The site on the DUF7320 domain-containing protein posed a mixed chemical problem: its loops and strands presented aromatic and aliphatic side chains alongside carboxylates, amides and backbone groups, so a binder had to cover nonpolar surface without leaving polar groups buried and unpaired. All structures and binding effects described here were predicted by computation, and none was measured.

The target sequence was: MLSDAKFSHDEFIAKVKIFAQEVANRVPGSKVTLRRESSFNYVDAYIITVNNGKSNQHTQLALTGTGQVEMTNILGHI

The starting antibody Fv was: VH: EVQLVESGGGLMRPGGSLKLSCAASGFTLSKYSMSWVRQTPEKRLEWVAYIFYYDNRTYYADTEKGRFTISRDNAKNTLYLQLSSLKIEDTAMYYCVRDSSDSPYFEYWGQGTSVTVSS VL: DIKMTQSPSSMYASLGERVTFTCKASQDIIFKLSWFQQRPGKSPKTLIYRASNLADGVPSRFSGSGSGQDYSLTISSLEYEDMGVYFCLQDNTVPLTFGGGTKLELK

Structure prediction before any mutation:
């Protein structure tokens, strides 16, 4: 279990918020926003957007039905 | 061994209703997300409906909104597609598809059941 | 809706050739792309999921790659049994959408 982390929905929400805060701390002056995403095959998902004054970088965090958290950097047009 | 066997297709008139069945064997159907996919006479593949294993949320293609219903009977290990208000454009081979539990990748496809709608 | 474009609609190749299929999405689908093979008279069969993962029982001559909006399927050395139509599918956004398919014919 410790080596195969599985998350409850509440733990996932906490992980999303912690991740966003860590990104904000690491990139001073950036604007970090969270957007809950409609999902058909995930328990829940969020898009984290980091704006550094010139561009946006998007990351999806998603909770699967088996308790895994998937992280995907979004490239290209969304 | 995983098997998916569709049945219940046939020749129908426009406006009719039909219930397709997909008998699953070799796995517990309720532990997997399932889809219906159809192939038109022009050989295009069209996704029709999806049921999420985790909480049984359902999703439908826009063209079938309100006319089709995906459901399952876990005791019979069987997936269903209820077709209502049939149109000529619904003519297709209908496939039952088992998705993965974490991401739809349509890992197993049935043999299909044929639906023909003509006046 | 996300449009999936496969072009051309057919191609010809010789046994042993390297063959590449392409699939373009109208927006980023985050690797949520699968490839399918349909042999004449058969149900579709899944080859690749999540852009690059080989499905069980699929020969290693098949591989997938790509990101964002642009994805490819490659057969490293074409064999006789590879004849058929190849489809891509995105599962990022409802409605799930297939490409129009590319028919592969042997010379």
């Amino acid at each position: 279990m410790l080596s195969d982390a599985k998350f409850s929905h509440d733990e996932f929400i906490a992980k999303v918020k912690i991740f966003a805060q860590e990104v904000a701390n690491r990139v001073p002056g950036s604007k970090v926003t969270l957007r809950r995403e409609s999902s058909f095959n995930y328990v829940d998902a969020y898009i984290i957007t980091v704006n550094n004054g010139k561009s946006n970088q998007h990351t999806q965090l998603a909770l699967t039905g088996t308790g895994q958290v998937e992280m995907t950097n979004i490239l290209g047009h969304i | 061994e995983v098997q998916l066997v569709e049945s219940g297709g046939g020749l129908m008139r426009p406006g009719g209703s039909l219930k397709l069945s997909c008998a699953a064997s070799g796995f517990t159907l309720s532990k997997y997300s399932m889809s219906w996919v159809r192939q038109t006479p022009e050989k295009r593949l069209e996704w029709v409906a999806y049921i999420f294993y985790y909480d049984n949320r359902t999703y439908y293609a826009d063209t079938e909104k309100g006319r089709f219903t995906i459901s399952r009977d876990n005791a019979k290990n069987t997936l269903y597609l209820q077709l209502s208000s049939l149109k000529i454009e619904d003519t297709a081979m209908y496939y039952c598809v088992r998705d993965s539990s974490d991401s739809p990748y349509f890992e197993y496809w049935g043999q299909g059941t044929s639906v023909t709608v003509s006046s | 809706d996300i449009k999936m474009t496969q072009s051309p609609s057919s191609m010809y190749a010789s046994l042993g050739e390297r063959v590449t299929f392409t699939c373009k999405a109208s927006q980023d689908i985050i690797f949520k792309l699968s490839w399918f093979q349909q042999r004449p008279g058969k149900s579709p069969k899944t080859l690749i999921y999540r852009a690059s993962n080989l499905a069980d029982g699929v020969p290693s001559r098949f591989s997938g790659s790509g990101s964002g909006q642009d994805y490819s399927l490659t057969i490293s050395s074409l064999e006789y049994e590879d004849m058929g139509v190849y489809f891509c599918l995105q599962d990022n956004t409802v409605p799930l959408t297939f490409g129009g398919g590319t028919k592969l014919e042997l010379k």

Numbering runs sequentially along each chain. HC and LC mark the binder's heavy and light chains, and unprefixed residues belong to the target. Initially, HC Y50, HC Y59, HC P104, LC V94 and LC L96 surrounded F40, while HC F52, HC Y53 and HC Y54 covered N41 to V43 and G65. LC D28 and LC I30 met the target's C-terminal segment, and LC R50 paired with E70.

The first trial, HC Y50→H + HC Y59→F + LC N92→L, left the score about level. Both new rings rested against F40, and the histidine added hydrogen bonds to its backbone and to N41 in a shifted pose. LC L92 found no lasting partner. The added polar contacts brought no net advantage, and the starting Fv remained the working design.

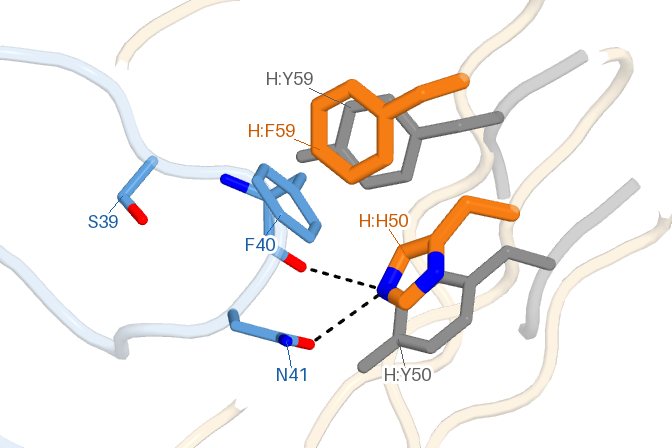
HC Y50→H + HC Y59→F is shown with old side chains in gray, new ones in orange, and target S39, F40 and N41 in blue. Each close-up shows one of several predicted models, with close polar atoms joined by dashes; the description keeps to bonds found in a majority of the models.

HC Y54→N + HC Y59→S + LC N92→S was disfavored by the calculation. Small polar groups replaced the ring covering V43 and G65 and a ring beside F40. The variant could not be placed reliably, so lost aromatic packing was only a plausible cause.

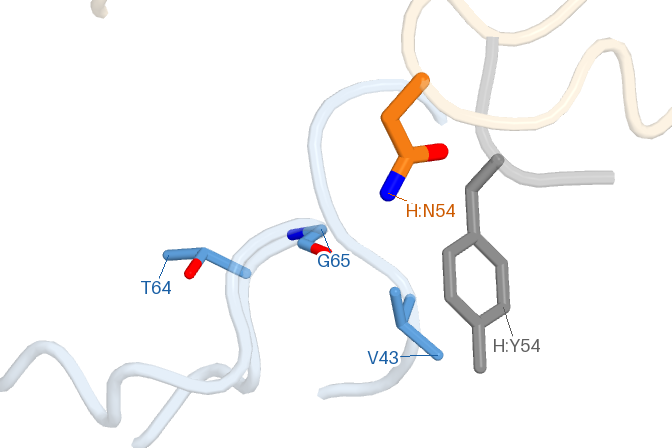
HC Y54→N is shown beside target V43, T64 and G65.

HC Y54→K + HC P104→A + LC R50→P was inferior by the score. It removed the ring over V43, the proline against F40 and N41, and the arginine paired with E70. With the binding geometry uncertain, these losses could not be weighed separately.

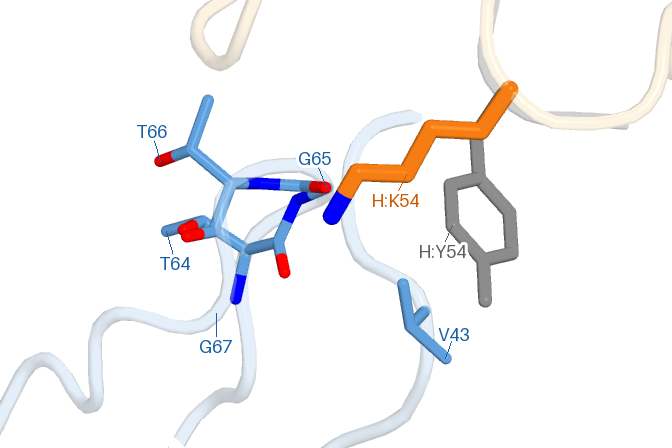
HC Y54→K is overlaid on the earlier pose near target V43 and T64 to G67.

The calculation was indifferent to HC Y54→I + LC D28→V, which was not retained. HC I54 kept G65 but lost V43, and LC V28 touched only I78, giving up the aspartate's contacts with I74, L75 and H77. New contacts, including HC F52 with V43 and HC S103 with E70, may have compensated.

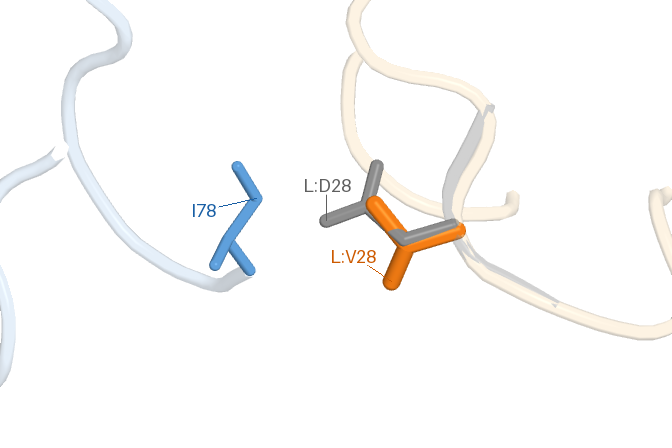
LC D28→V appears beside target I78, with the old binder overlaid on the new pose.

HC F52→Y + HC Y53→L + LC D91→A proved inferior by the score. It added a hydroxyl to the ring against N41 and Y42, removed the tyrosine that hydrogen-bonded to the G65 and T66 backbone, and shortened a residue at the edge of F40. No dependable pose showed which mattered.

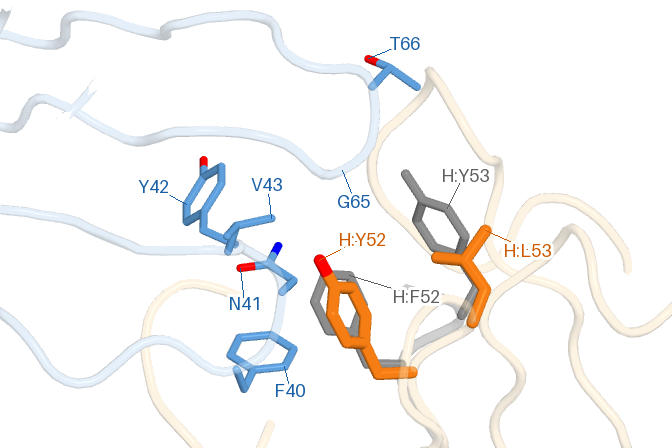
HC F52→Y + HC Y53→L is overlaid on the earlier pose near target F40 to V43, G65 and T66.

HC F52→L + HC D102→W + LC R50→Q was disfavored. The original residues had supplied a ring against N41 and Y42, a hydrogen bond to T66 and a salt bridge to E70. Losing these, or accommodating the bulky indole, may have been costly, but the new contacts were unresolved.

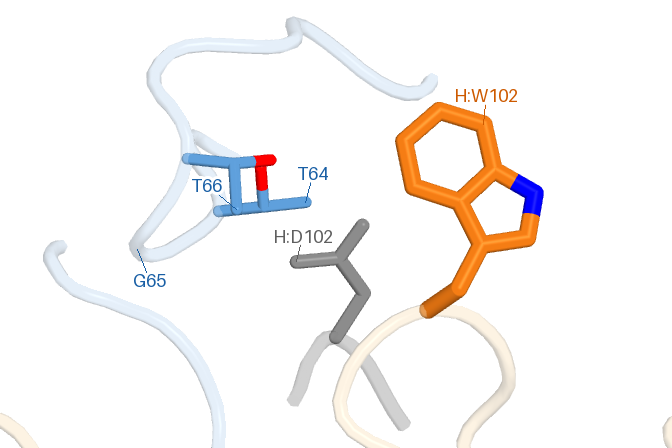
HC D102→W is overlaid on the earlier pose beside target T64, G65 and T66.

HC Y59→L + LC D28→T gave an inferior score and an uncertain placement. Because valine had been tolerated in place of LC D28 at the target's C-terminus, loss of the HC Y59 ring against F40 seemed the likelier cause.

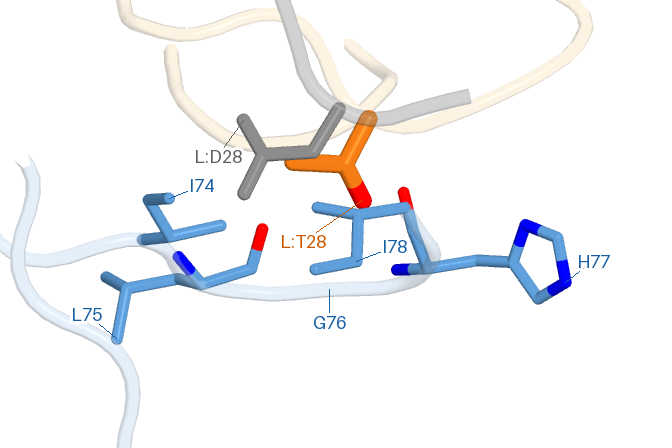
LC D28→T is overlaid on the earlier pose along target I74 to I78.

HC Y53→N + HC S101→D + LC N92→Y was favored by the calculation and became the working design. HC N53 stayed against G65 without the tyrosine's hydrogen bonds, while the backbone of HC D101 took over from HC D102 in bonding to T66. LC Y92 hydrogen-bonded to E37, whereas the shorter asparagine had merely grazed F40. HC F52 also spread onto V43 and G65. The reach to E37 may have helped, although no substitution was tested alone.

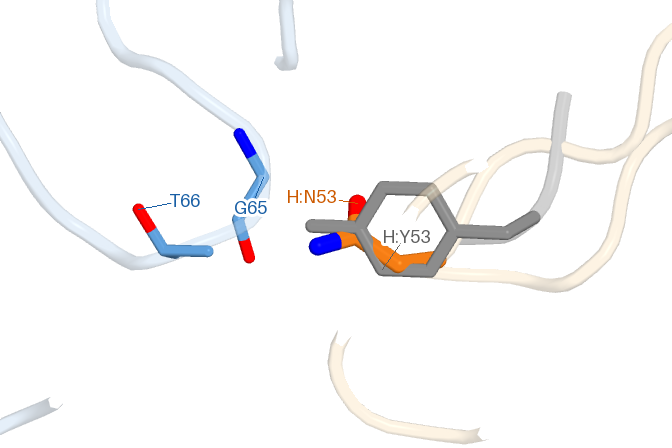
HC Y53→N is shown with target G65 and T66.

HC S103→I + LC T93→K was far superior by the score and was carried forward. Isoleucine exchanged the serine's hydrogen bond to E70 for packing against L2 and E70, while LC K32 formed a salt bridge with that glutamate. LC K93 reached the S38 backbone, where threonine had only brushed F40. Covering the nonpolar L2 while giving the carboxylate a charged partner was a plausible source of the gain, as was the lysine's new hydrogen bond.

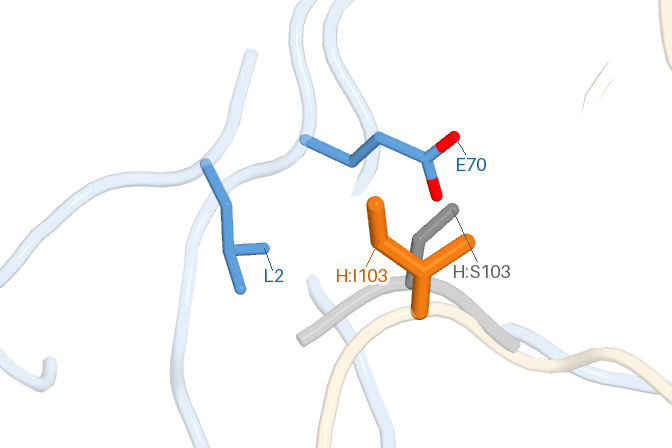
HC S103→I is shown with target L2 and E70.

HC Y54→R + HC D101→S scored on a par with the working design and was not adopted. Arginine lay against V43 and G65 as tyrosine had, presumably through its long aliphatic stem. HC S101 preserved the backbone hydrogen bond to T66, suggesting that the aspartate side chain was dispensable.

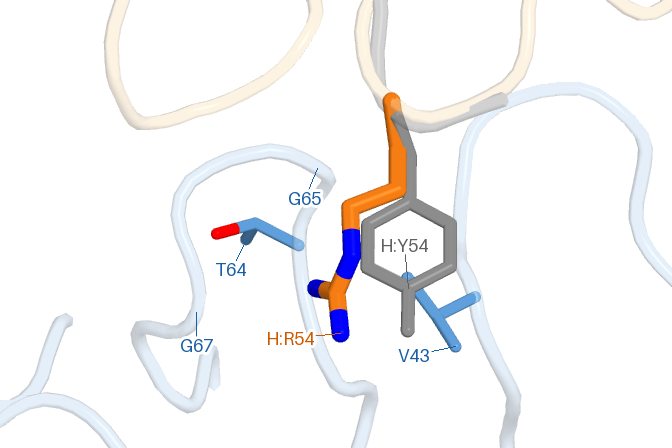
HC Y54→R is shown near target V43, T64, G65 and G67.

HC F52→L + HC N53→T was strongly disfavored. The binder adopted a different pose, in which HC L52 only skimmed E37 and S38 and HC T53 hydrogen-bonded to E37. Their predecessors had covered N41 to V43 and G65, suggesting that this packing helped to orient the Fv.

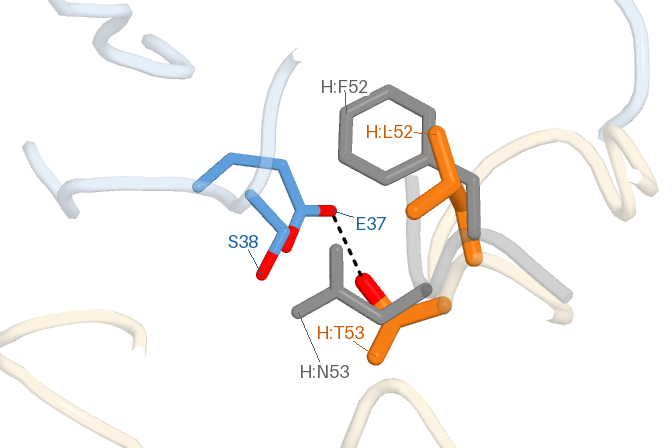
HC F52→L + HC N53→T appears near target E37 and S38, with the old binder overlaid on the new pose.

HC F52→Y + LC I30→V + LC L96→M was far inferior by the score. The tyrosine kept most of the phenylalanine's packing and hydrogen-bonded to the V43 and G65 backbone, and LC M96 still met F40. However, LC V30 no longer reached Q60, and LC K93 released S38. The cost of burying a hydroxyl may have contributed, but the contacts did not readily explain so large a decline.

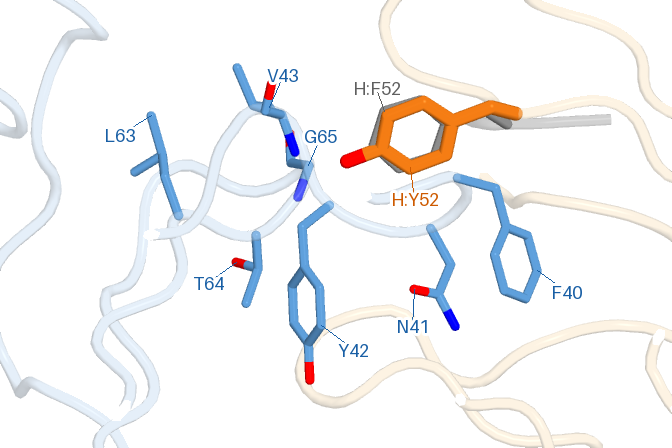
HC F52→Y is shown among target F40 to V43 and L63 to G65.

For HC F52→M + HC R57→W, the score was again far inferior. A flexible thioether replaced the ring spanning N41 to V43 and G65, and an indole replaced the arginine bonded to the Y42 backbone. No reliable complex emerged to distinguish their effects.

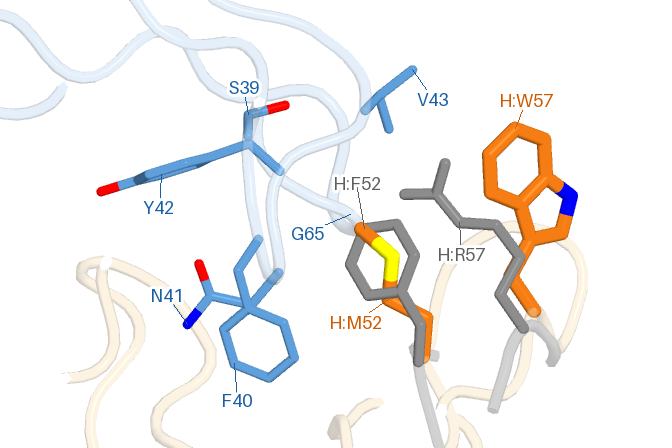
HC F52→M + HC R57→W is shown with target S39 to V43 and G65.

HC D102→N + LC V94→A + LC L96→P was superior by the score and entered the working design. HC N102 remained against L2, now without a charge beside that nonpolar side chain. The smaller LC A94 and LC P96 both kept contact with F40, and LC D91 gained backbone and side-chain hydrogen bonds to N41. A closer fit of this LC loop was one possible explanation.

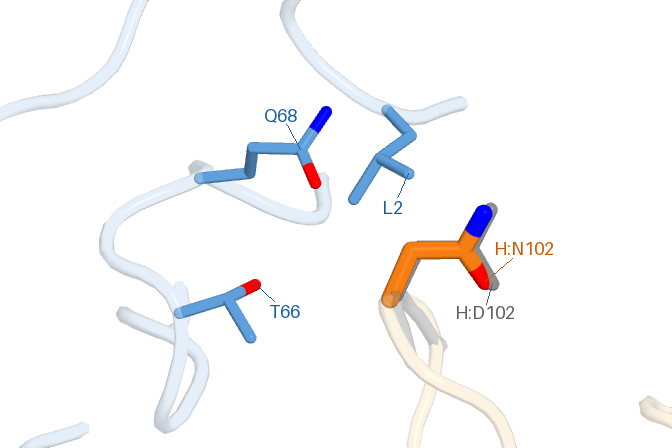
HC D102→N is shown near target L2, T66 and Q68.

HC L29→V + HC N56→G + HC T58→I was neither favored nor disfavored. None of these positions engaged the target consistently before or after substitution, and the working design was unchanged.

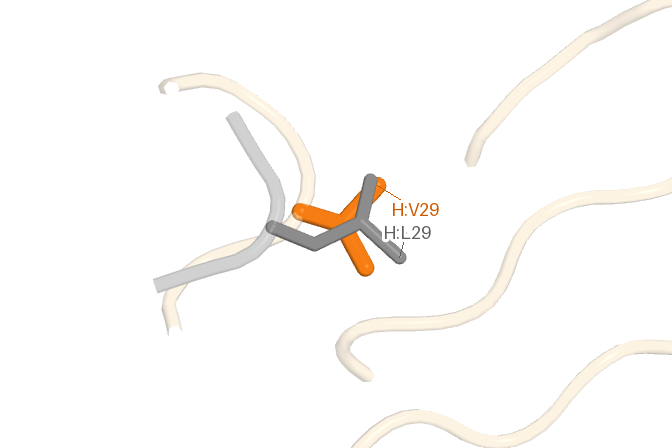
HC L29→V is shown with no target residue near enough to be drawn.

HC Y50→E + HC F52→H + HC Y54→D was heavily disfavored by the calculation. The original rings had together covered F40 to V43 and G65. Carboxylates are costly to remove from water and probably suited this surface poorly, although the variant's placement was too uncertain to confirm this.

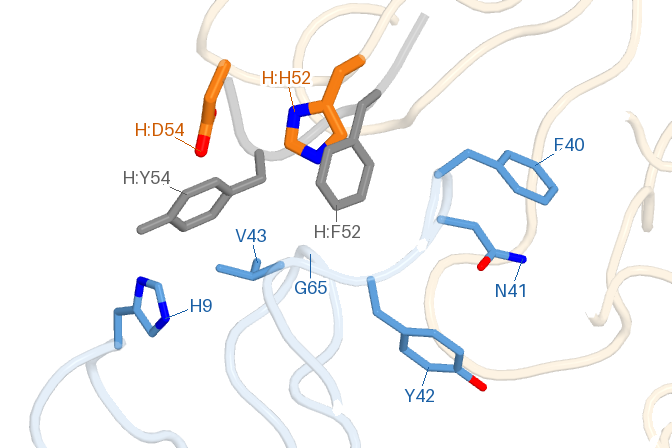
HC F52→H + HC Y54→D is overlaid on the earlier pose near target H9, F40 to V43 and G65.

HC Y54→I + LC F31→Y + LC D91→N yielded a far inferior score. HC I54 lost V43, and HC F52 and HC N53 withdrew from G65. LC Y31 retained L75, but LC N91 kept only the backbone hydrogen bond to N41. Since HC Y54→I had been tolerated earlier, the LC substitutions or the changed background may have been responsible.

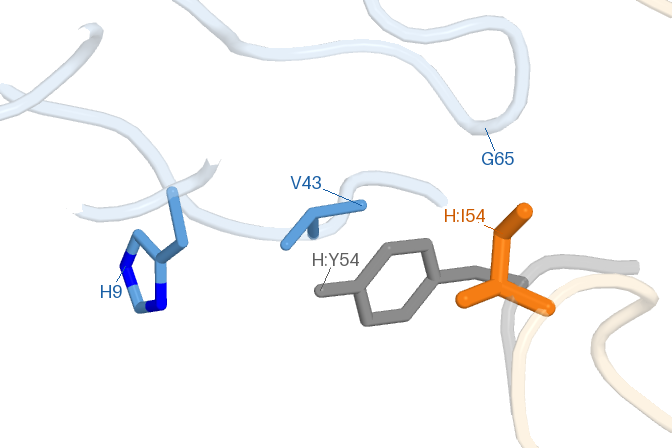
HC Y54→I is shown with target H9, V43 and G65.

HC Y50→R + LC D28→E + LC I30→L was disfavored. Arginine stayed against F40 and hydrogen-bonded to its backbone and to N41, but LC E28 made only glancing contact with I78, and LC L30 lost Q60. LC F31 moved from L75 to T72 and I74, and LC K93 lost S38. These LC losses may have outweighed the new hydrogen bonds.

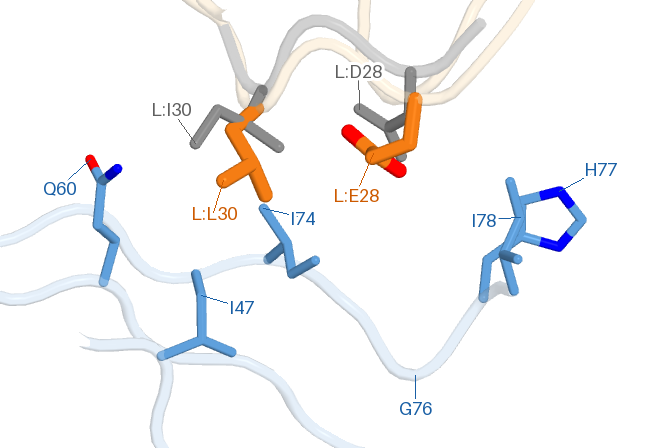
LC I30→L + LC D28→E is shown near target I47, Q60, I74, H77 and I78.

The best design overall combined HC Y53→N + HC S101→D + HC D102→N + HC S103→I with LC N92→Y + LC T93→K + LC V94→A + LC L96→P. It was far superior to the start by the score, and its interface was predicted with confidence.

Its sequence was: VH: EVQLVESGGGLMRPGGSLKLSCAASGFTLSKYSMSWVRQTPEKRLEWVAYIFNYDNRTYYADTEKGRFTISRDNAKNTLYLQLSSLKIEDTAMYYCVRDSDNIPYFEYWGQGTSVTVSS VL: DIKMTQSPSSMYASLGERVTFTCKASQDIIFKLSWFQQRPGKSPKTLIYRASNLADGVPSRFSGSGSGQDYSLTISSLEYEDMGVYFCLQDYKAPPTFGGGTKLELK

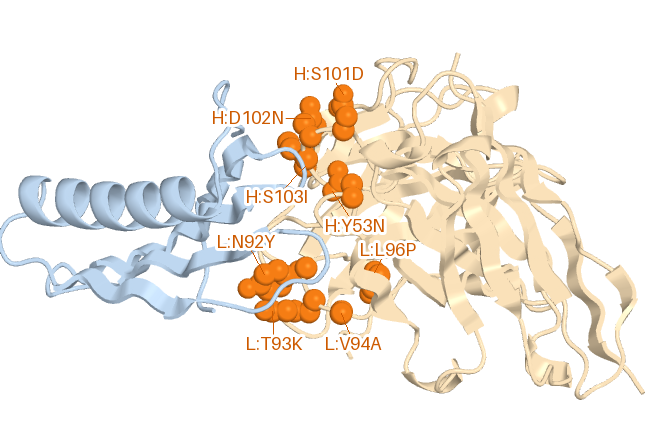
The final complex is shown with the target in pale blue, the binder in pale orange, and side chains differing from the start as orange spheres.

With the caveat that substitutions were always tested in groups, the predictions favored a largely aromatic cover for F40 to V43 and G65. This comprised phenylalanine at HC 52, rings at HC 50 and HC 59, and compact nonpolar residues at HC 104, LC 94 and LC 96. HC 54 held tyrosine but also accepted arginine. Beside L2, the favored design carried an aliphatic residue at HC 103 and a neutral one at HC 102. Around this core, the predictions favored matched polar partners: LC K32 and LC R50 for E70, LC Y92 and LC K93 for E37 and S38, and LC D91 for N41.

The calculation disfavored every variant that replaced HC F52, LC I30, LC R50 or LC D91, even conservatively, as well as those with a short polar residue at HC 54 or no ring at HC 59. Extra hydrogen bonds from HC 50 or HC 52 did not accompany any gain in predicted binding.